# A nanobody against an IrrE N-terminal-like domain protein

The starting design is a nanobody that sits across loops, strands and helices of its target, an IrrE N-terminal-like domain-containing protein.

Target: MERSRPARIRIAGRRWAVQYKRRTEGRAFGLCDYDAHTITIRDGMKSVEEADTLIHETFHALIHSAGIVFPDAMSEEQVVRALASGLAGVLADNPRLLAHLAQLLRDKQ

Starting design: EVQLVESGGGVVQPGGSLRLSCVASRISISALVMAWYRQTPGNQRDWLATISDIGRTDYADSVKGRFTVSRDNAKNTVYLQMNSLRPEDTALYYCRDLNSKYWGQGTLVTVSS

The two are predicted to dock like this:
């Protein structure tokens, strides 16, 4: 099955570049550059790790775009890690859910 | 202004240990991927260690097993514990915010007998 990686995605009304690199700075799995609106993903990860990372960086971009500030007792890291990993798991375990969501979002009414 | 300020450098004998600190101001490190680099005169900055926002770490082969990166988000600080120091570890050490590309000012480590 051929994979189609998006080069740009729209997050909160703004276009973000998505770049895959074999070598990322600091060997990072993913980097979200808020000033450049660029998400960089390390190429060569396992599919589940790539999905988790892409969702993770998308959540960071959403949080930043919404101006959400976490209180000291709650860390953005903890929330984003839990939600990204959890969502990747839900979608992997429920392929019909993902297909159904895609259909609903394509429906005109 | 966003600032990253390294400290903890100094002169130490071979085999010794140092702990470097990098304190961030006017930016929270909790969502940032942070890294340590070092630089010797006339050379490019060499990557040493990365710590992700969720705590995943990775190291250059030259320091793996001797250096440990850690973070304390409540203190907005990243640390580099350097053990078993060698003369070739003599360098200016920088922390870096990999998301926004900020550099610290550097702290000098000298390993000599």
């Amino acid at each position: 099955m051929e994979r189609s990686r998006p080069a740009r995605i729209r997050i909160a009304g703004r276009r973000w570049a998505v770049q895959y690199k074999r070598r990322t700075e600091g060997r990072a799995f993913g980097l979200c550059d808020y000033d450049a609106h660029t998400i960089t993903i390390r190429d060569g990860m396992k599919s589940v790790e790539e999905a988790d990372t892409l969702i993770h960086e998308t959540f960071h971009a959403l949080i930043h775009s919404a101006g959400i500030v976490f209180p000291d007792a709650m860390s953005e890291e903890q929330v984003v890690r839990a939600l990204a990993s959890g969502l990747a798991g839900v979608l992997a375990d429920n392929p019909r859910l993902l297909a159904h969501l895609a259909q609903l979002l394509r429906d005109k009414q | 202004e966003v600032q990253l300020v390294e400290s903890g450098g100094g002169v130490v004998q071979p085999g010794g240990s140092l702990r470097l600190s990098c304190v961030a101001s006017r930016i929270s490190i909790s969502a940032l991927v942070m890294a340590w680099y070092r630089q010797t005169p006339g050379n490019q900055r060499d990557w040493l260690a990365t710590i992700s926002d969720i705590g995943r770490t990775d190291y250059a082969d030259s320091v793996k097993g001797r250096f440990t990166v850690s973070r304390d988000n409540a203190k907005n600080t990243v640390y580099l514990q350097m053990n078993s120091l060698r003369p070739e570890d003599t360098a200016l050490y920088y922390c870096r915010d990999l998301n926004s590309k900020y550099w610290g000012q550097g702290t000098l480590v000298t390993v000599s007998s």

Numbering is sequential along each chain. The binder's CDR2 loop reaches target H56, H60, E77 and R81, while its framework, CDR2 and CDR3 share the target loop from E25 to R27.

All structures, gains and losses here are computational estimates, not measurements. Each candidate is built on and compared with the template, the best design so far.

## CDR2 and its surroundings

Binder T50 and Y59 hydrogen-bond to target G26 and R27, and L98 touches target E25. How does a candidate with T to S at position 50, Y to R at 59 and L to I at 98 bind?

Prediction: More weakly than the template. No reliable pose emerges to explain why.

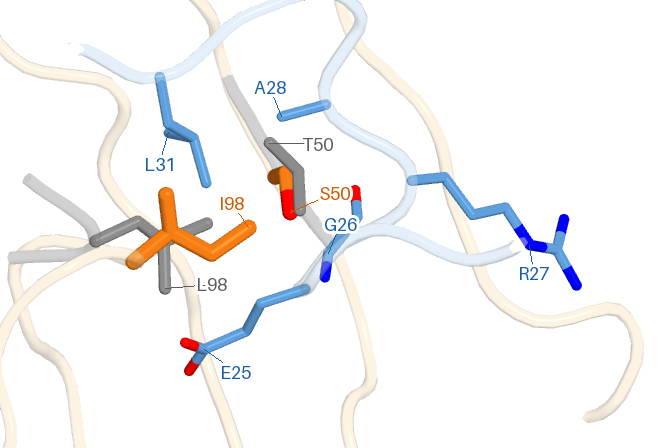
Substitutions L98I and T50S overlaid on the template's pose near target E25 and G26, with old side chains gray, new ones orange and target residues blue. Dashes in these pictures mark polar contacts in a single prediction; the text counts only contacts that most of the models share.

Binder D53 hydrogen-bonds to target H56 and H60, I54 touches target E77 and R81, and G55 has no steady partner. Do D to G at position 53, I to F at 54 and G to L at 55 make a better binder?

Prediction: No, a worse one. Its placement is uncertain, but glycine cannot supply aspartate's side-chain bonds.

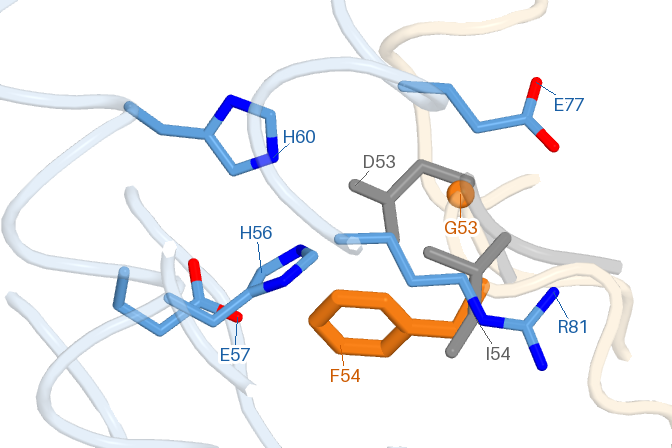
I54F and D53G overlaid on the template's pose near target H56, H60 and E77.

Binder I54 touches target E77 and R81, R56 lies against target F29 near the like-charged R42, and Y59 bonds to target R27. Given I to E at position 54, R to Q at 56 and Y to Q at 59, does binding drop?

Prediction: Yes, it drops, with no dependable pose. Glutamate may be repelled by target E77.

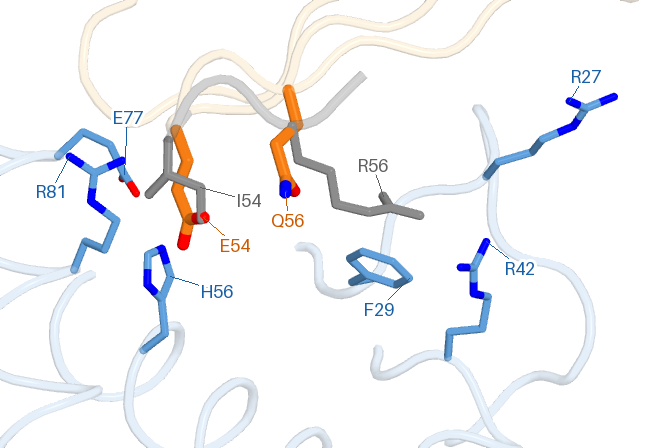
I54E and R56Q near target F29, R42 and E77.

Binder I29 and S52 lack steady contacts, while R56 touches target F29. Do I to F at position 29, S to R at 52 and R to Y at 56 improve binding?

Prediction: Yes, greatly, and this becomes the template. R52 forms salt bridges with target E57 and E77 and hydrogen-bonds to target H56 and the G30 backbone. Y56 touches and hydrogen-bonds to target R81, while binder F29 finds no partner. Binder D53 leaves the histidines, and S30 gains target S75 and E76. Pairing arginine with acids probably helps, as may removing a positive charge near target R42.

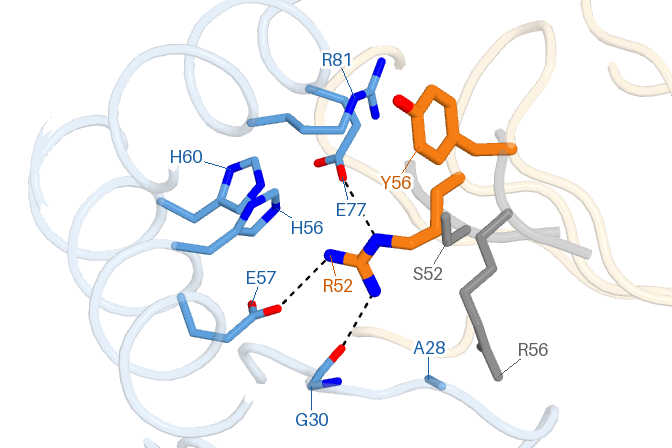
S52R and R56Y near target H56, E57, E77 and R81.

Binder V33 touches target L31, T50 bonds to target G26, and D53 now pairs with target R81. Do V to K at position 33, T to N at 50 and D to N at 53 hurt binding?

Prediction: Yes, badly. The pose is unresolved, but lysine may suit a leucine neighbor poorly, and asparagine lacks aspartate's charge.

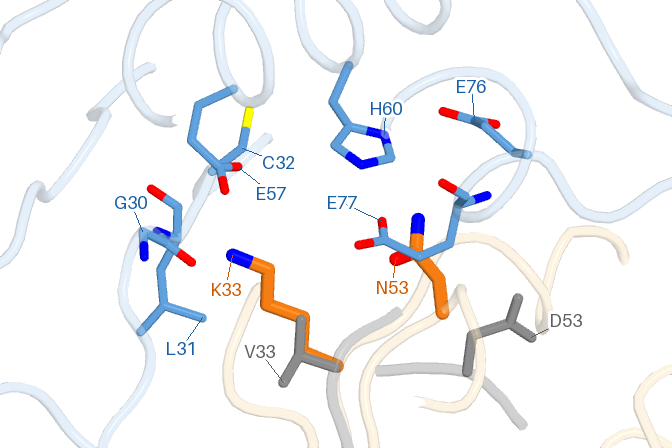
D53N and V33K overlaid on the template's pose near target L31 and E77.

## The target's charged side chains

Binder R52 pairs with target E57 and E77, K101 grazes target L31 and D33, and Y102 grazes target D35. Could R to K at position 52, K to N at 101 and Y to S at 102 weaken the interaction?

Prediction: Yes, they likely do. K52 keeps only target E77, N101 brushes target D33, and S102 has no steady contact. Binder S30 and D53 also lose contacts, though R96 and N99 gain some. Lysine probably cannot reproduce the network of arginine's broad, branched tip.

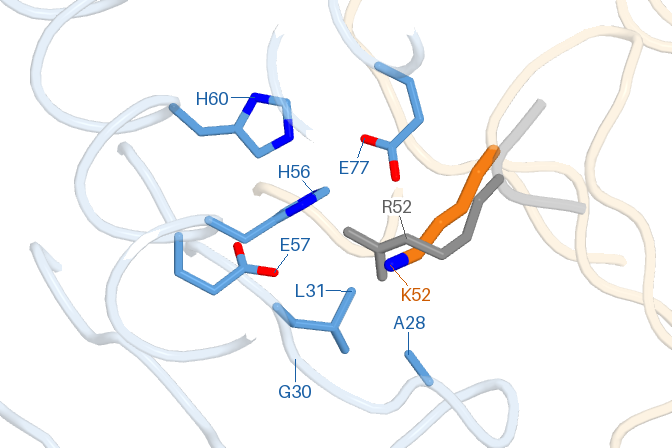
R52K near target H56, E57 and E77.

Binder D53 pairs with target R81, N99 contacts target C32 and Y34, and K101 skims target L31 and D33. How does a candidate with D to S at position 53, N to H at 99 and K to H at 101 bind?

Prediction: Far more weakly, with no trustworthy pose. Losing the aspartate's salt bridge may contribute.

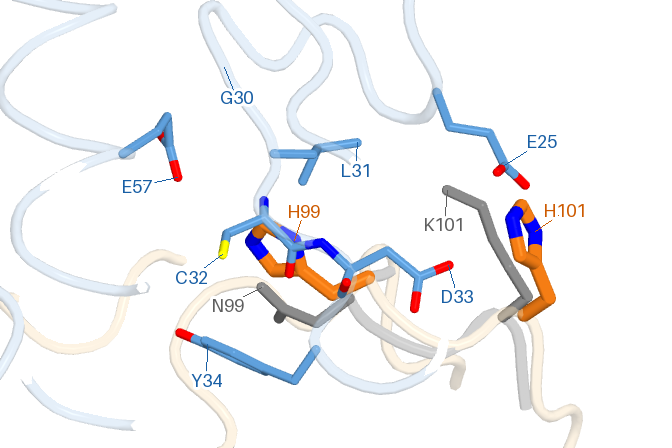
N99H and K101H overlaid on the template's pose near target C32, D33 and Y34.

Binder S30 contacts target S75 and E76, Y56 hydrogen-bonds to target R81, and D58 pairs with target R27. Do S to G at position 30, Y to F at 56 and D to L at 58 make a better binder?

Prediction: No, a much worse one. The glycine loses contact, while F56 and L58 merely rest against target R81 and R27. Binder D53 also loses its salt bridge. Packing apparently cannot replace these polar bonds.

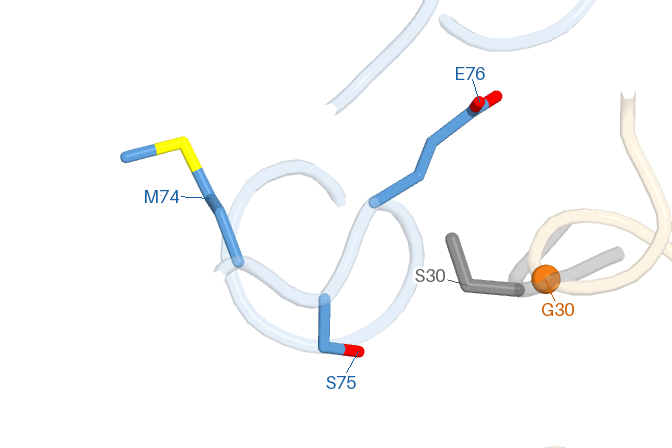
S30G near target M74, S75 and E76.

Binder D53, D58 and R96 form salt bridges with target R81, R27 and E25, respectively. Assuming D to T at position 53, D to W at 58 and R to K at 96, does binding fall?

Prediction: Yes, steeply. The geometry is uncertain, but removing acids that face target arginines is a plausible cause.

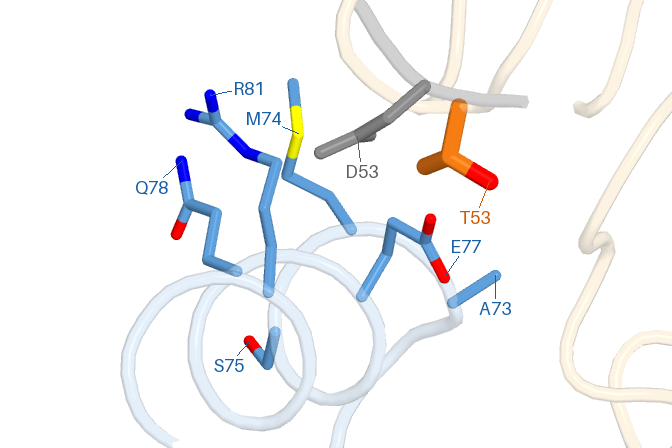
D53T near target E77, Q78 and R81.

Binder S30 contacts target S75 and E76, while D53 and Y56 engage target R81. Is binding improved by S to A at position 30, D to S at 53 and Y to D at 56?

Prediction: No, it declines sharply, without a settled pose. The acid at 56 seemingly cannot make up for what is removed.

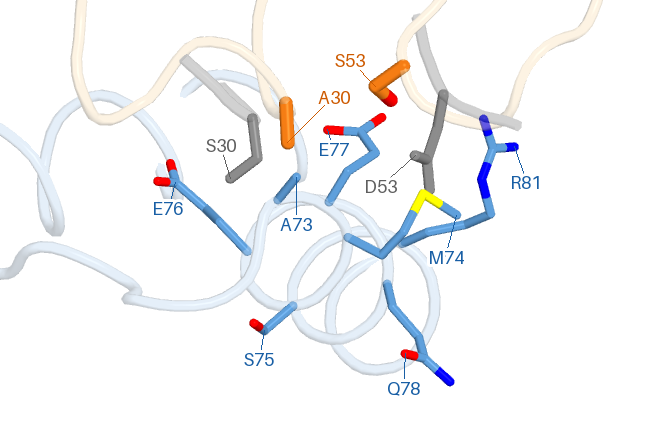
D53S and S30A near target S75, E76 and R81.

Binder R52 pairs with target E57 and E77, D58 pairs with target R27, and N99 bonds to target C32. Do R to S at position 52, D to K at 58 and N to M at 99 hurt binding?

Prediction: Yes, severely. No clear pose results, but serine cannot form salt bridges, and lysine may repel target R27.

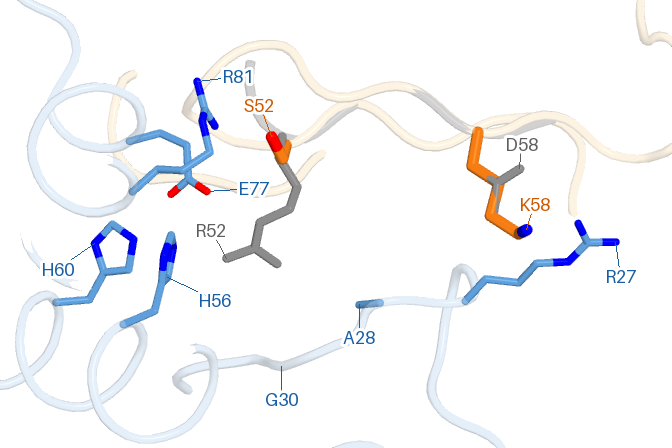
R52S and D58K overlaid on the template's pose near target R27, H56 and E77.

## CDR3, CDR1 and their neighbors

Binder G55 and T57 have no steady partners, and S100 brushes target D33 and D35. Could G to D at position 55, T to K at 57 and S to Y at 100 weaken the interaction?

Prediction: Unlikely; they should strengthen it, and this becomes the template. Y100 lies against target Y34 and D35 and hydrogen-bonds to target H64. D55 pairs with target R81, Y56 moves from that arginine to the target F29 backbone, and K57 stays free. Tyrosine's reach and the added charge pair may both help.

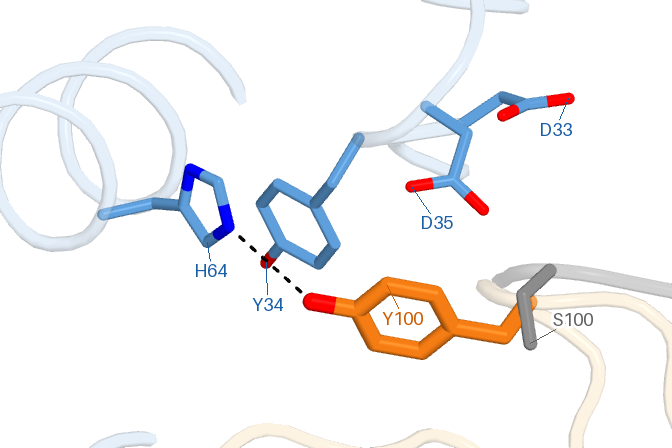
S100Y near target Y34, D35 and H64.

Binder S30 contacts target S75 through E77, A31 touches target E76, and L98 touches target E25 and L31. How does a candidate with S to N at position 30, A to G at 31 and L to Y at 98 bind?

Prediction: More tightly, so it becomes the template. N30 hydrogen-bonds to the target backbone at P71, M74 and E76, while G31 makes only glancing contact. Y98 keeps leucine's partners and bonds to the target G26 backbone. These gains seem to outweigh losses such as binder Y37's bond to target E25.

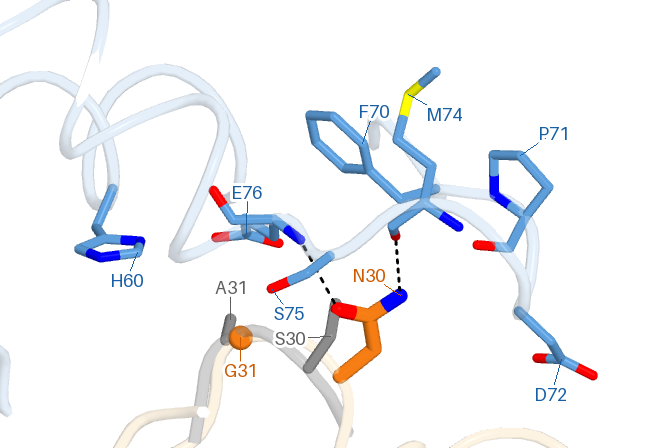
S30N and A31G near target P71, M74 and E76.

## The target's helices and flanking loops

Binder T50 bonds to target G26, R52 pairs with target E57 and E77, and K101 now pairs with target E25. Do T to M at position 50, R to N at 52 and K to R at 101 make a better binder?

Prediction: No, a far worse one, with no reliable placement. Short, neutral asparagine is probably a poor stand-in for arginine.

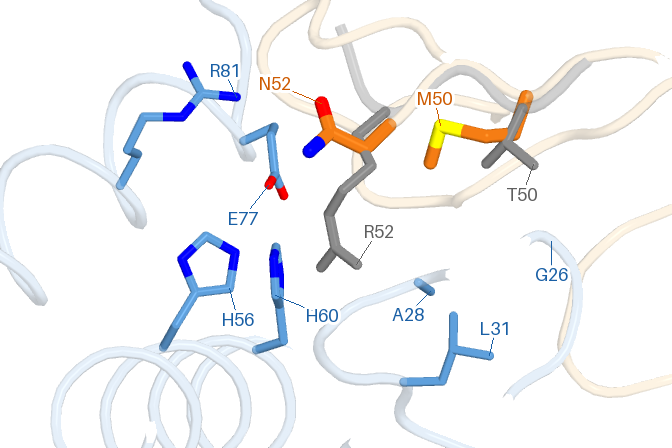
R52N and T50M overlaid on the template's pose near target G26, H56 and E77.

Binder R52 pairs with target E57 and E77, while Y98 and Y100 bond to target G26 and H64. Given R to S at position 52, Y to L at 98 and Y to N at 100, does binding drop?

Prediction: Yes, by a lot. The pose is unclear, but these smaller side chains probably fall short of their partners.

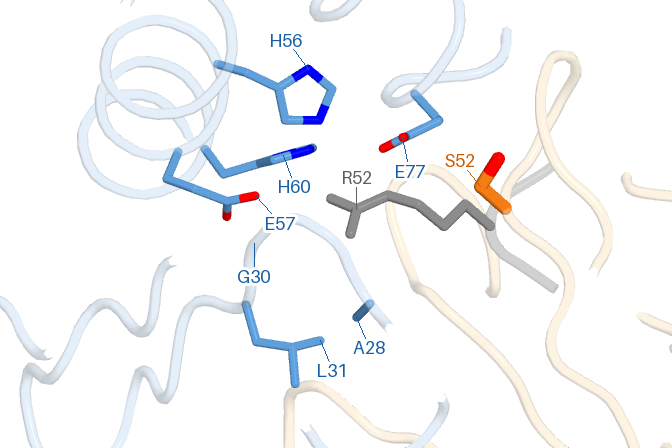
R52S near target G30, H56, E57 and E77.

Binder R52 and D53 meet target E77 and neighboring charges, and Y100 contacts target Y34 and H64. Do R to H at position 52, D to N at 53 and Y to I at 100 improve binding?

Prediction: No, it declines greatly, leaving no convincing pose. Largely neutral replacements likely forfeit the salt bridges.

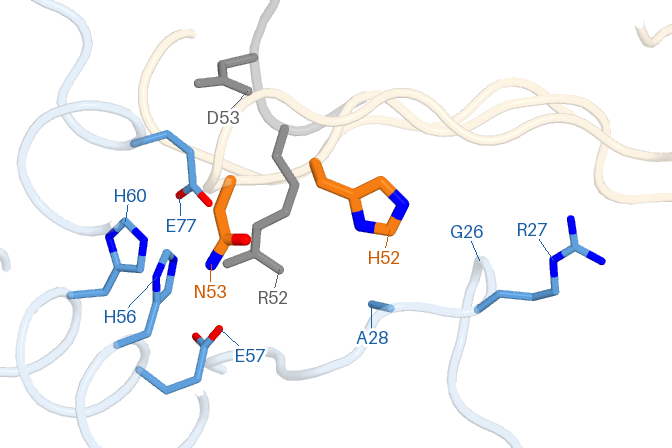
R52H and D53N overlaid on the template's pose near target E57 and E77.

Binder D53 pairs with target R81, Y59's backbone bonds to target R27, and Y98 covers target E25, G26 and L31. Do D to I at position 53, Y to F at 59 and Y to S at 98 hurt binding?

Prediction: Yes, heavily. With the pose in doubt, lost charge and lost aromatic packing are only possible explanations.

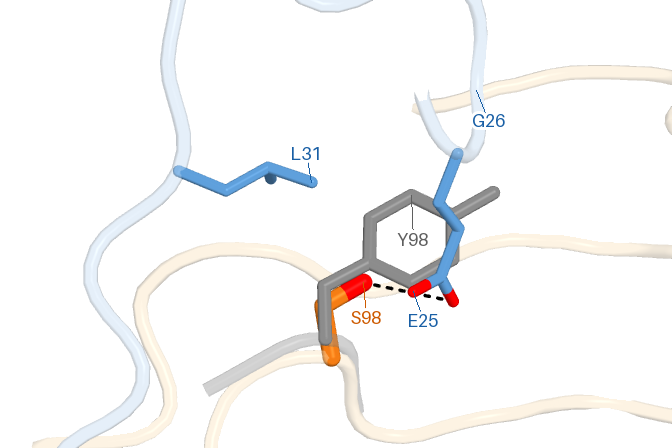
Y98S near target E25, G26 and L31.

Binder N30, R52 and Y98 bond to the target backbone, including P71, G30 and G26, respectively. Could N to S at position 30, R to S at 52 and Y to L at 98 weaken the interaction?

Prediction: Yes, by a wide margin, and the pose shifts. S30 bonds only to target E76, S52 has no steady partner, and L98 loses target G26. Binder D53 swaps target R81 for H56, suggesting that R52 helps set the loop's position.

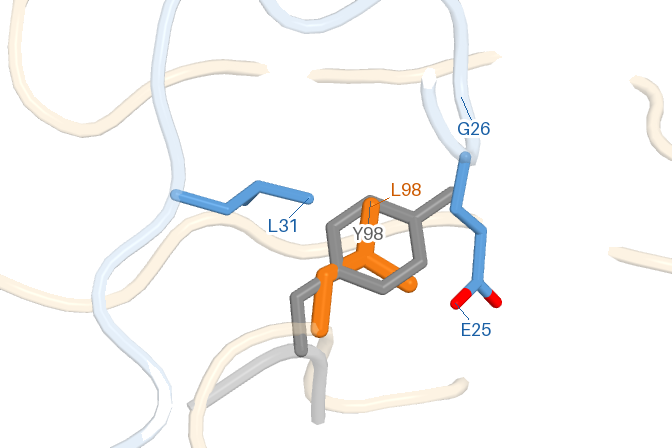
Y98L near target E25, G26 and L31.

Binder N30 bonds to target P71, M74 and E76, while R52 and D53 hold target E57, E77 and R81. How does a candidate with N to S at position 30, R to S at 52 and D to S at 53 bind?

Prediction: Much more weakly, with no firm pose. Serines presumably lack the reach and charge these sites favor.

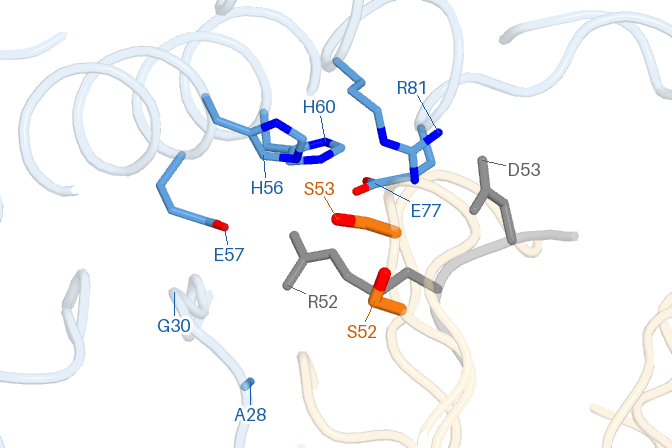
R52S and D53S overlaid on the template's pose near target E57, E77 and R81.

## The whole interface

The best design carries F29, N30, G31, R52, D55, Y56, K57, Y98 and Y100, and is predicted to bind far better than the start, with a confidently modelled interface.

Final design: EVQLVESGGGVVQPGGSLRLSCVASRISFNGLVMAWYRQTPGNQRDWLATIRDIDYKDYADSVKGRFTVSRDNAKNTVYLQMNSLRPEDTALYYCRDYNYKYWGQGTLVTVSS

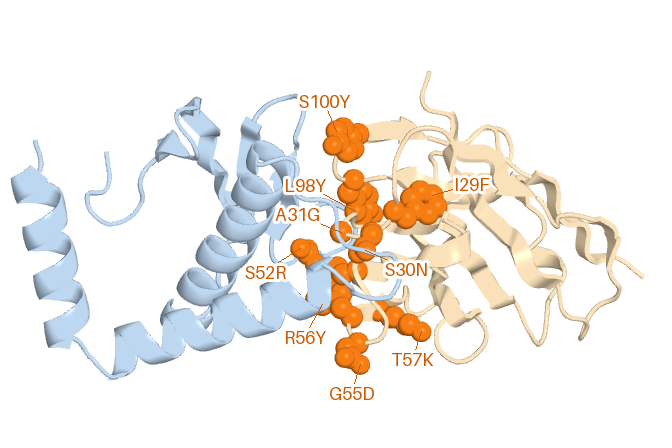
The final complex, with the target pale blue, the binder pale orange and side chains that differ from the start as orange spheres.

Because substitutions come in groups, each residue's credit is inferred. The predictions favor matched charges: arginine at binder position 52 for target E57 and E77, aspartates at 53 and 58 for target R81 and R27, and positive side chains at 96 and 101 for target E25.

Around these, they favor asparagines at 30 and 99 and threonine at 50 to bond with the target backbone, and tyrosines at 98 and 100 to combine packing with hydrogen bonds. Binder V33 and W47 add packing, while the case for positions 29, 31, 55, 56 and 57 is less clear.

The predictions argue against shrinking the CDR3 tyrosines at 98 and 100 or removing the acids at 53 and 58. They also argue against replacing R52, since every candidate that does so, even with lysine, is predicted to bind more weakly.